Mutating a minibinder against a GAF domain-containing protein

The target is a GAF domain-containing protein from Gammaproteobacteria.

Target sequence: MGQAFEPQSMERRIVTSASRMVGVDGCSLYRTQGDQLRFRVVKSTPLGLMAVTDFGEEGVFAPIALLDADGAPSRDTIAARAITDNDVVNVSDVTRLPNYDSSRVAQFDQRMGYETRSILAVPVSFAGHGPLGVMQFVNAKNGIGNHVPFSTTHVQLARSLAMLVGMLWMQASPDLS

Starting binder sequence: DEYIKILEYLVKIFKKAKNGDKKDDKPIDKETASKKITKYMDSFKKHGLDDFADLFDILKELL

Predicted structure:
């Protein structure tokens, strides 16, 4: 008899492998819950971070709003844009993105001693439903360790990885379909 | 690029084993799907592609 299971172990394995396969500093999984995105896994190699569920309601890992102040679909974060557009959001340099307030990213980077540049956000989808969440990658690196934009090959790989996450989540909670 | 296509292929095999295809309704039994996934998993491990192989192992575990 099939039953629901806790997907956390496999979420960690996917994020760990995805980080190495794509060649990024960071990789995160967000799950939709109501009008919010909530962190499931956060991995950052330069920060020595591997955090899993139960991130709380406040702080650097607080839930991300999917609606703006006017109640419209949010475009205030890169992750929210992936949900709103239901498509890949590929940002070559977040500090130079038009019509985007990067001050929160800059403040986080200063506090953590980090430099965020490229961000790739991919919606996690399943069969005719709205996105289940977002898989986000931070700072692709070239062969000498410099931060570079995400290539089309990176995007193809990220789409496939997001598909795997969608299959995992559907298997973990089959009644979500 | 070719490795990504193999991952996509194995996801399709998994879907056929779990739910069948849309209108095409060509299911694959779970043992056949498991054998296909294991074949690629073993080949990728042999060639040092451990991260891909681990993703294939996850697909196999979900069957």
């Amino acid at each position: 008899m099939g039953q629901a299971f806790e997907p956390q172990s496999m979420e960690r394995r996917i994020v760990t492998s995805a980080s190495r396969m794509v060649g990024v500093d960071g990789c995160s999984l967000y799950r939709t819950q109501g009008d919010q995105l909530r962190f499931r896994v956060v991995k950052s190699t330069p920060l020595g971070l591997m955090a899993v569920t139960d991130f709380g309601e406040e702080g650097v890992f607080a839930p991300i709003a999917l609606l703006d102040a006017d109640g419209a679909p949010s475009r205030d974060t890169i992750a929210a844009r992936a949900i709103t557009d239901n498509d890949v959001v590929n940002v070559s340099d977040v500090t130079r993105l038009p019509n985007y307030d990067s001050s929160r990213v800059a403040q986080f980077d200063q506090r953590m001693g980090y430099e965020t540049r490229s961000i790739l956000a991919v919606p996690v989808s399943f069969a005719g439903h709205g996105p289940l969440g977002v898989m986000q990658f931070v700072n692709a690196k070239n062969g000498i360790g410099n931060h570079v934009p995400f290539s089309t090959t990176h995007v193809q790989l990220a789409r496939s990885l997001a598909m795997l996450v969608g299959m995992l989540w559907m298997q973990a909670s089959p009644d979500l379909s | 690029d070719e490795y990504i296509k193999i991952l996509e292929y194995l996801v399709k095999i998994f879907k056929k084993a779990k739910n069948g295809d849309k209108k095409d309704d060509k299911p694959i039994d779970k043992e056949t799907a498991s054998k296909k996934i294991t074949k690629y998993m073993d080949s990728f491990k042999k060639h040092g592609l451990d991260d891909f192989a681990d993703l294939f192992d996850i697909l196999k575990e979900l069957l």

All structures and outcomes here are computed predictions, and no affinity has been measured.

1. With the starting binder as the reference, the first candidate changes aspartate 1 to glutamate, lysine 18 to aspartate and leucine 55 to serine. Predicted binding is sharply reduced, and no reliable pose emerges. Asp1 and Lys18 only graze the target, but Leu55, on binder helix 3, rests against target Ile14, Ser17, Met21, Leu161 and Leu164. A small polar serine in this largely hydrophobic patch is the likeliest cause.

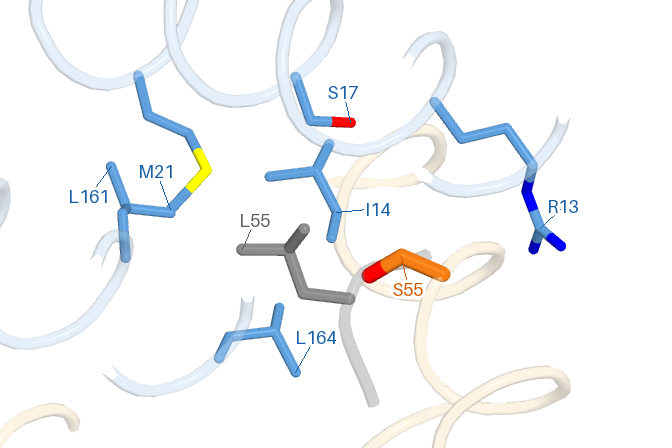
Leucine 55 to serine, overlaid on the reference pose near target Ile14, Met21, Leu161 and Leu164, with the old side chain gray, the new one orange and target residues blue. The close-ups each come from a single predicted structure, whose polar contacts are dashed; a bond that most other predictions lack is treated as absent in the text.

2. Changing aspartate 57 to serine and glutamate 61 to proline is predicted to destabilize the complex severely, leaving its geometry uncertain. In the reference, both helix 3 carboxylates form salt bridges with target Arg13, and Glu61 also touches target Met10. Neither replacement is charged, and proline may distort the helix too.

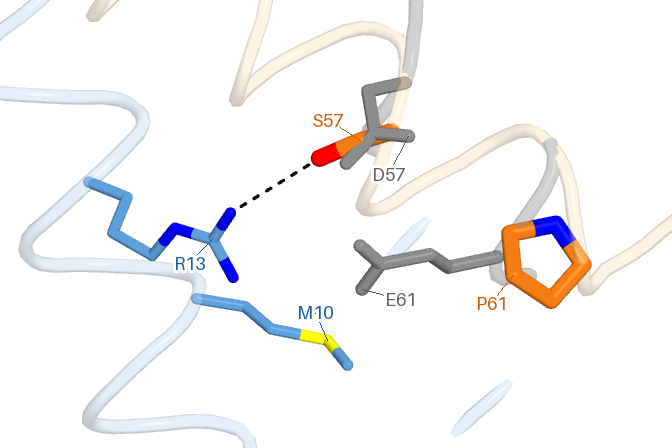
Aspartate 57 to serine and glutamate 61 to proline, with target Met10 and Arg13.

3. With aspartate 54 to asparagine and glutamate 61 to leucine, predicted binding is weaker. Asn54 hydrogen-bonds to target Arg13 and Ser17, and Leu61 keeps the contact with target Met10, but both positions lose their salt bridges to Arg13. Neutral contacts apparently do not make up for the charge.

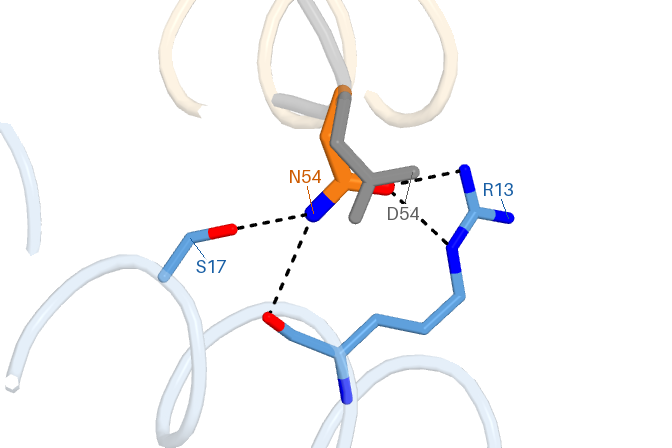
Aspartate 54 to asparagine, with target Arg13 and Ser17.

4. This candidate takes lysine 15 to arginine, aspartate 54 to serine and glutamate 61 to lysine. Predicted binding is reduced. Ser54 offers target Arg13 hydrogen bonds in place of a salt bridge, while Lys61 brings a probably repulsive positive charge near it. On helix 1, Arg15 only brushes target Met167, where lysine had packed.

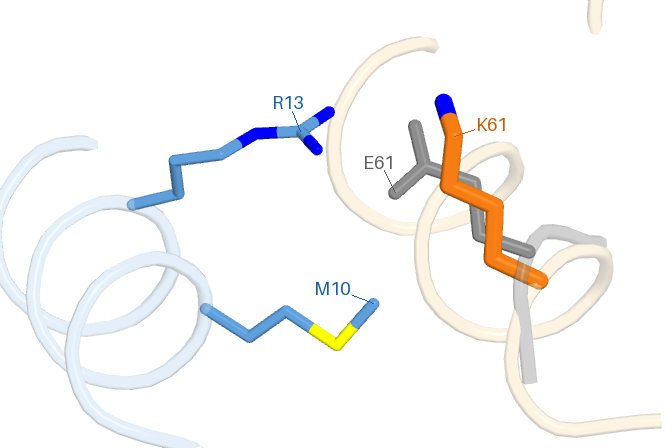
Glutamate 61 to lysine, beside target Met10 and Arg13.

5. Mutating aspartate 51 to tyrosine and leucine 62 to methionine makes predicted binding much weaker. Tyr51 still lies against target Ser17, Arg20 and Met21, but a hydrogen bond to Arg20 replaces the salt bridge, and the bond to Ser17 disappears. Met62 retains much of leucine's packing, on target Phe5, Met10 and Leu168, so I suspect position 51 more.

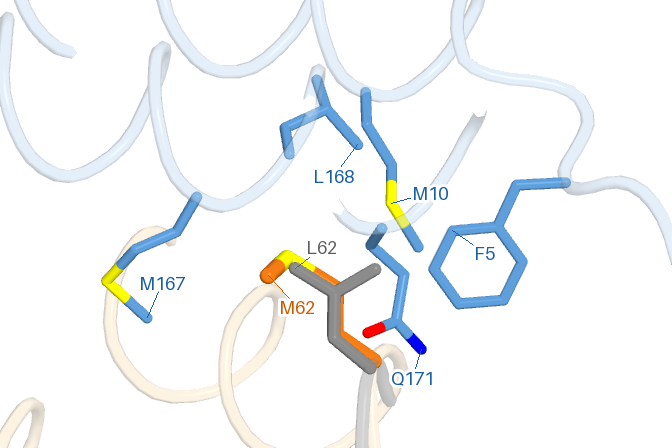
Leucine 62 to methionine, among target Phe5, Met10, Met167, Leu168 and Gln171.

6. Together, glutamate 8 to leucine, phenylalanine 52 to arginine and leucine 55 to valine are predicted to destabilize the complex greatly. Leu8 cannot make glutamate's hydrogen bond to target Ser160, and Arg52 gives up the contact with target Met21. Val55 reaches only Met21, suggesting it is too short for the patch. The binder's Asp51 also loses its hold on target Ser17 and Met21.

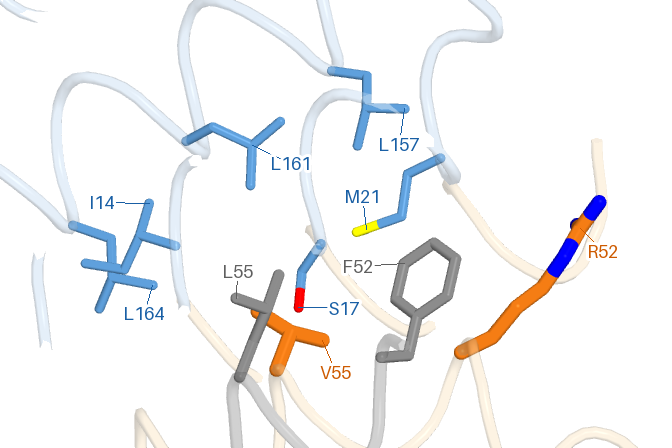
Leucine 55 to valine and phenylalanine 52 to arginine, with target Ile14, Met21, Leu161 and Leu164.

7. After isoleucine 58 to lysine and leucine 62 to isoleucine, predicted binding is far weaker, with no dependable placement of the binder. In the reference, Ile58 sits against target Met10, Arg13 and Ile14, so lysine would put a charge among hydrophobic groups and beside an arginine. Isoleucine may also fit poorly where Leu62 meets target Phe5, Met10 and Leu168.

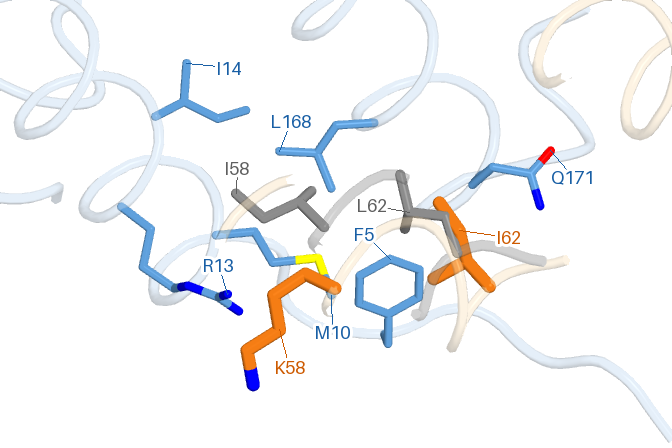
Isoleucine 58 to lysine and leucine 62 to isoleucine, superposed on the reference pose near target Met10, Arg13, Ile14 and Leu168.

8. The next candidate carries aspartate 51 to lysine and glutamate 61 to arginine. Predicted binding is drastically reduced, and the pose cannot be trusted. The original carboxylates pair with target Arg20 and Arg13, respectively, so reversing both charges probably turns attraction into repulsion.

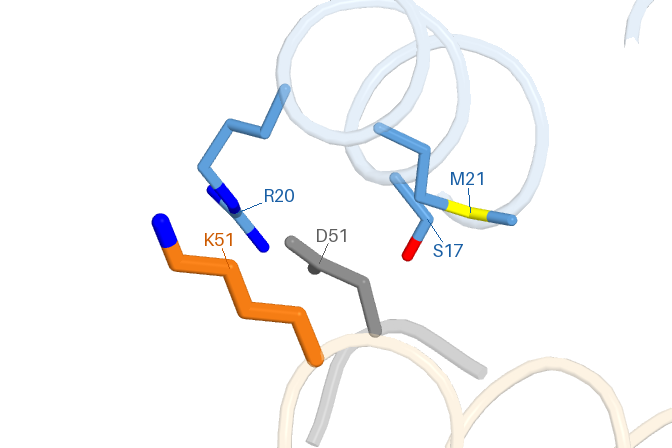
Aspartate 51 to lysine, placed on the reference pose beside target Ser17, Arg20 and Met21.

9. With glutamate 2 to isoleucine and leucine 55 to isoleucine, predicted binding is improved, and this candidate becomes the reference. Position 2 has no lasting target contact in either form, and Ile55 touches the same residues as leucine. Target Leu164 gains packing from binder Ile58 and loses it from Leu59, while binder Glu8 drops its hydrogen bond to target Ser160. The branched side chain may seat helix 3 better, but the contacts do not establish which mutation helps.

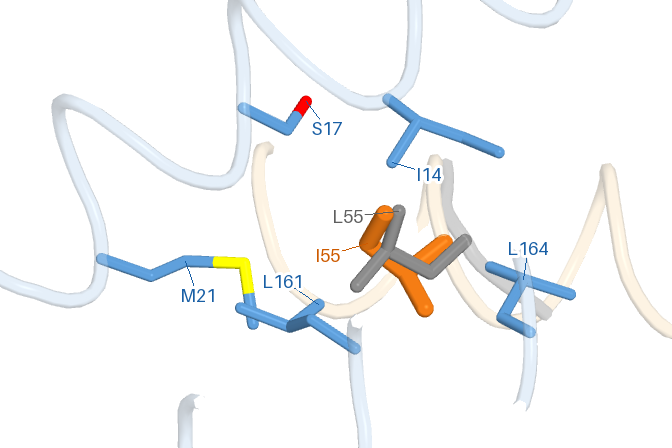
Leucine 55 to isoleucine, with target Ile14, Ser17, Met21, Leu161 and Leu164.

10. Combining leucine 10 to phenylalanine, lysine 18 to asparagine and isoleucine 28 to methionine weakens predicted binding. In the new reference, Lys18 hydrogen-bonds to target Gln171, whereas Asn18 leans on target Phe126. That lost bond may matter, though positions 10 and 28, which stay off the target, could act through the binder's fold.

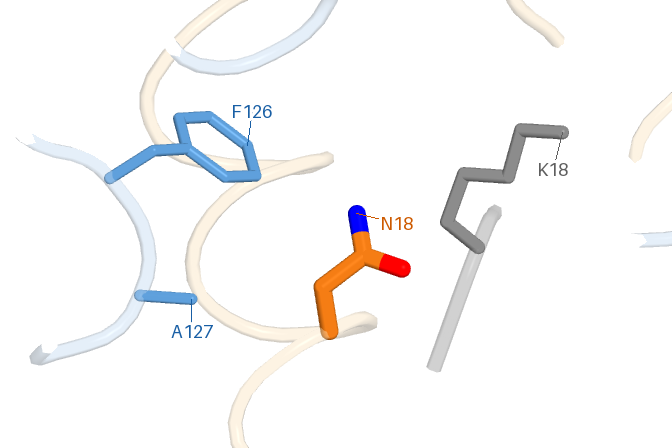
Lysine 18 to asparagine, with the old binder overlaid on the new pose near target Phe126 and Ala127.

11. Leucine 7 to glutamine, lysine 18 to glutamine and aspartate 51 to serine are jointly predicted to destabilize the complex. Ser51 loses the salt bridge to target Arg20 and the hydrogen bond to target Ser17. The pose shifts, with position 7 moving from target Ser160 to Gln156 and position 18 from target Gln171 to Ala127. Any of these changes could contribute.

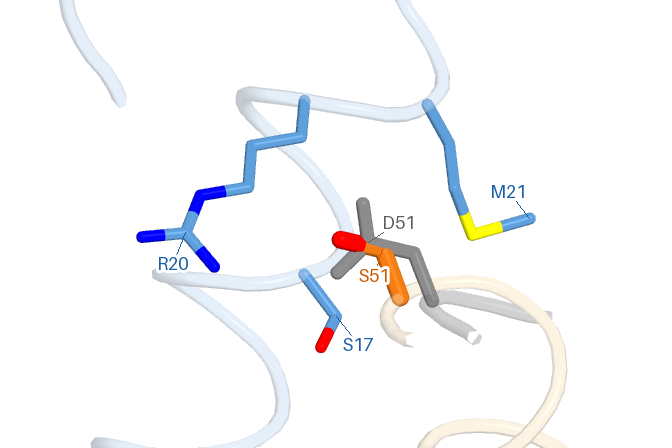
Aspartate 51 to serine, with target Ser17, Arg20 and Met21.

12. When threonine 38 goes to leucine and aspartate 54 to glutamate, predicted binding is reduced. Glu54 preserves the salt bridge to target Arg13, and position 38, on helix 2, stays clear of the target. Binder Lys18 loses its bond to target Gln171 and Ile55 its contact with target Ile14, but other packing is gained, so the cause is unclear.

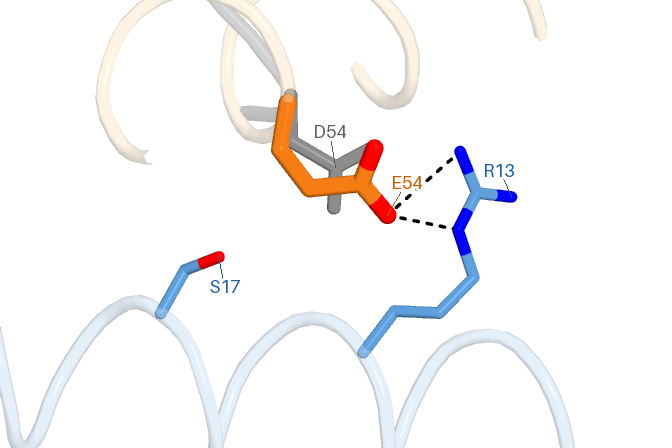
Aspartate 54 to glutamate, near target Arg13 and Ser17.

13. This candidate combines lysine 18 to tyrosine, aspartate 54 to threonine and isoleucine 55 to glutamate. Predicted binding is much weaker, and no convincing pose is found. Glu55 would bury a carboxylate against target Ile14, Met21, Leu161 and Leu164, which is probably costly, and Thr54 cannot form a salt bridge with target Arg13.

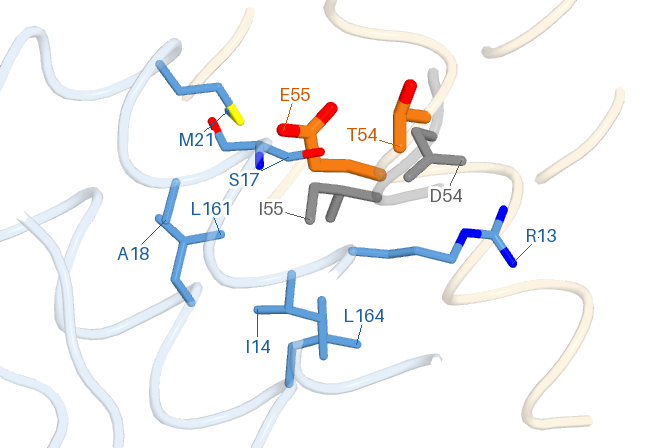
Isoleucine 55 to glutamate and aspartate 54 to threonine, with target Arg13, Ile14, Met21, Leu161 and Leu164.

14. With phenylalanine 14 to tyrosine, lysine 18 to serine and aspartate 54 to glutamine, the complex is predicted to be less stable. Tyr14 stays on target Met167 and hydrogen-bonds to target Gln171, which Ser18 no longer reaches. Gln54 makes a hydrogen bond to target Arg13 in place of the salt bridge, again suggesting that charge matters there.

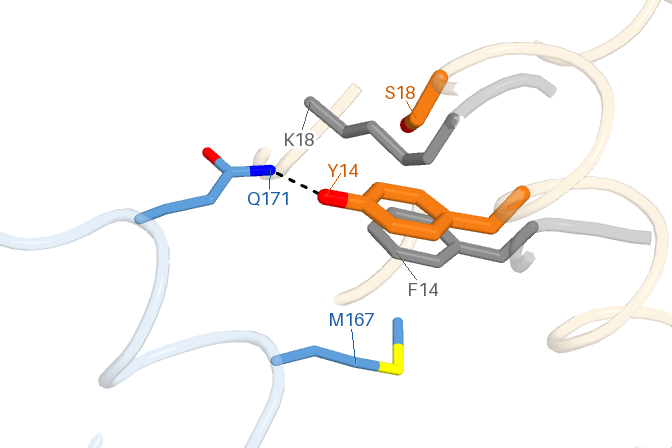
Phenylalanine 14 to tyrosine and lysine 18 to serine, with target Met167 and Gln171.

15. Returning isoleucine 55 to leucine, along with leucine 59 to isoleucine and leucine 63 to methionine, greatly reduces predicted binding. Leu55 no longer reaches target Leu161, binder Ile58 leaves target Leu164, and binder Leu62 loses a backbone hydrogen bond to target Gln171. Ile59 gains packing on target Leu164 and Met167, while Met63 stays off the target. This fits a preference for Ile55, without isolating it.

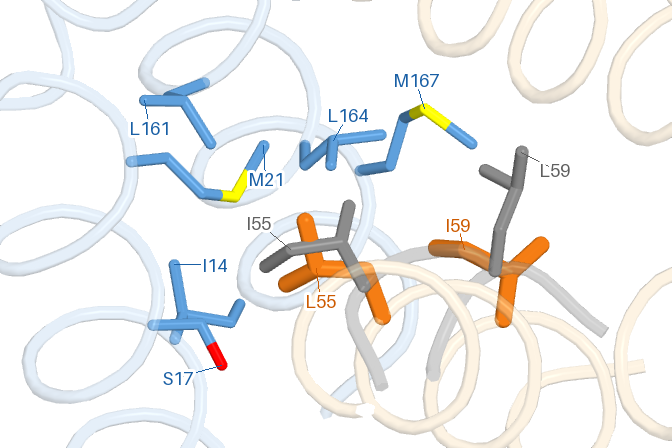
Isoleucine 55 to leucine and leucine 59 to isoleucine, with target Met21, Leu161, Leu164 and Met167.

16. Here the mutations are aspartate 1 to tyrosine, aspartate 51 to proline and glutamate 61 to leucine, and they are predicted to destabilize the complex strongly. Pro51 and Leu61 keep their predecessors' packing, and Tyr1 makes no stable contact. The salt bridges from 51 to target Arg20 and from 61 to target Arg13 vanish, which plausibly explains the loss, although proline may also strain helix 3.

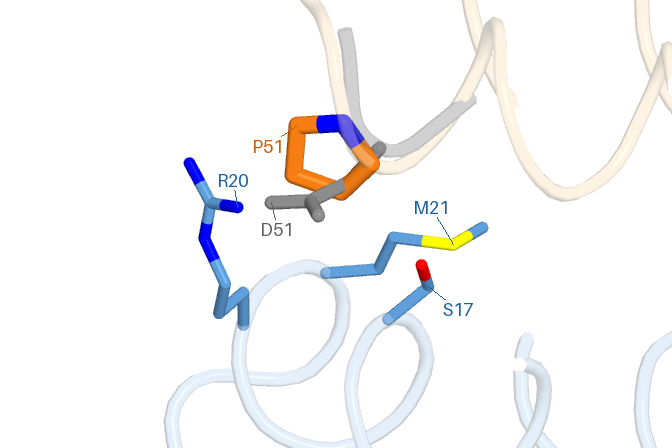
Aspartate 51 to proline, with target Ser17, Arg20 and Met21.

17. Changing lysine 18 to tyrosine and leucine 59 to isoleucine leaves predicted binding essentially unchanged, and the reference stays. Tyr18 trades the hydrogen bond to target Gln171 for packing against it, and Ile59 settles on target Met167. Since the pair is tolerated, the large losses in candidates 13 and 15 more likely come from their other mutations.

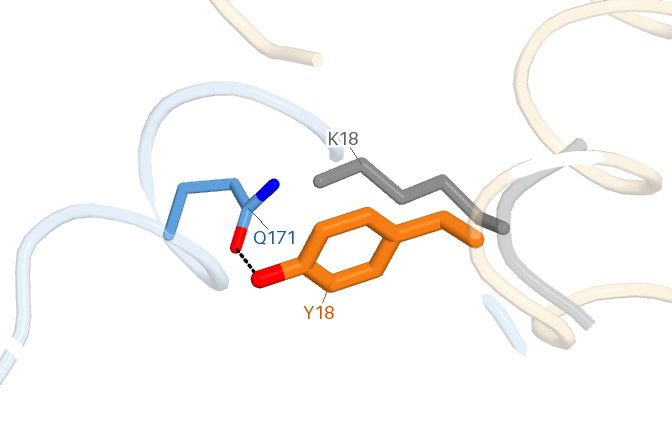
Lysine 18 to tyrosine, beside target Gln171.

18. With aspartate 29 to serine, phenylalanine 52 to glutamine and aspartate 54 to glutamate, predicted binding is stronger, making this the new reference. Gln52 still packs on target Met21, Glu54 keeps the salt bridge to target Arg13, and Ser29 lies in a loop off the interface. Binder Tyr3 now contacts target Met21 and Leu157, perhaps using room freed by the phenylalanine, while Ile55 leaves target Ile14 and Ser17. Glu54 also appeared in candidate 12, so it cannot simply take the credit.

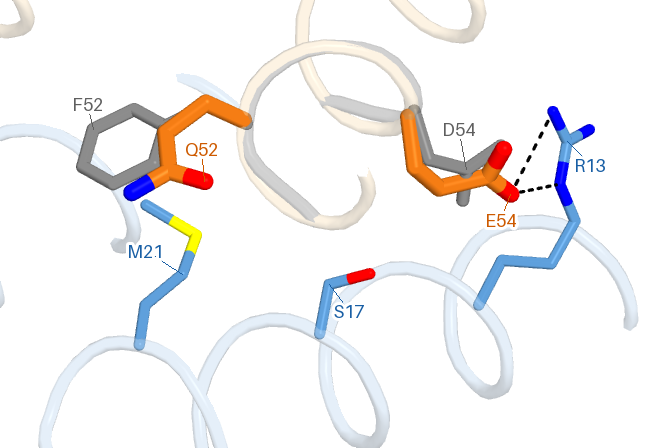
Aspartate 54 to glutamate and phenylalanine 52 to glutamine, with target Arg13, Ser17 and Met21.

19. Mutating leucine 10 to phenylalanine and lysine 22 to glutamine reduces predicted binding. Neither position holds a steady target contact, yet binder Val11 moves from target Met167 to Phe126 and Met163. The bulkier Phe10, also present in candidate 10, may displace helix 1, but the evidence is indirect.

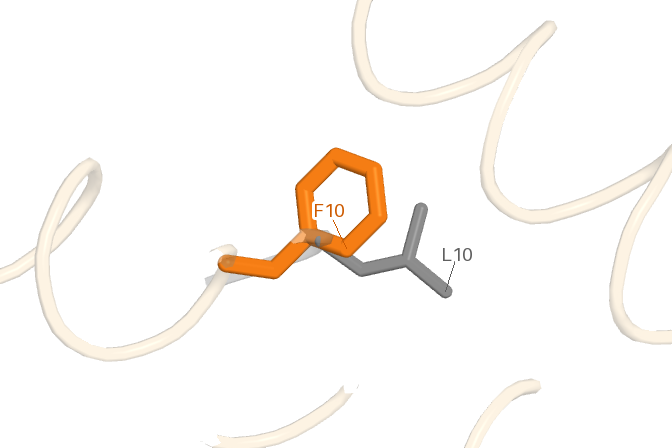
Leucine 10 to phenylalanine, with no target residue close enough to be drawn.

Candidate 18 is the best overall, with a confidently modelled interface and much stronger predicted binding than the start. It carries Ile2 and Ile55 from candidate 9, plus Ser29, Gln52 and Glu54.

Final binder sequence: DIYIKILEYLVKIFKKAKNGDKKDDKPISKETASKKITKYMDSFKKHGLDDQAEIFDILKELL

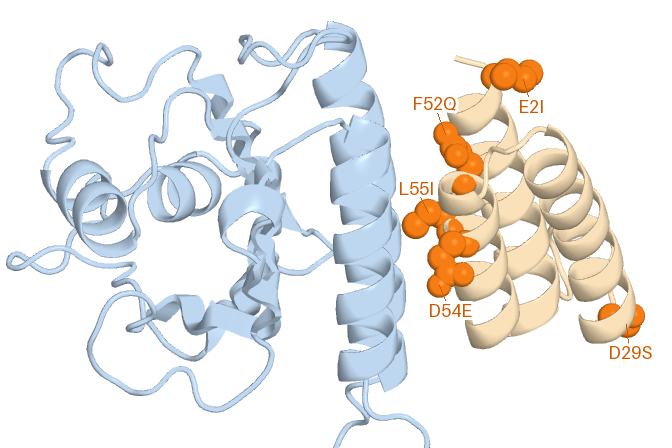
The final complex, with the target pale blue, the binder pale orange and side chains that differ from the start as orange spheres.

For this target, the predictions favor a helix 3 that combines hydrophobic packing with negative charge. Binder Ile55 covers target Leu161 and Leu164, Ile58 covers Met10, Ile14 and Leu164, and Leu59 and Leu62 extend the packing over Leu164 and Leu168. Beside them, binder Asp51 pairs with target Arg20 and hydrogen-bonds to Ser17, while Glu54, Asp57 and Glu61 gather around target Arg13. Helix 1 adds aromatic and aliphatic packing, through Tyr3, Ile4, Leu7, Val11 and Phe14, from target Met21 and Leu157 to Met167. Position 52 can hold glutamine, and the pairing of Tyr18 with Ile59 is tolerated.

The predictions disfavor neutral or positive replacements for the helix 3 carboxylates, small or charged residues at 55, lysine at 58, proline in helix 3 and, more tentatively, phenylalanine at 10. Every candidate carries several mutations, so each preference is inferred from combinations.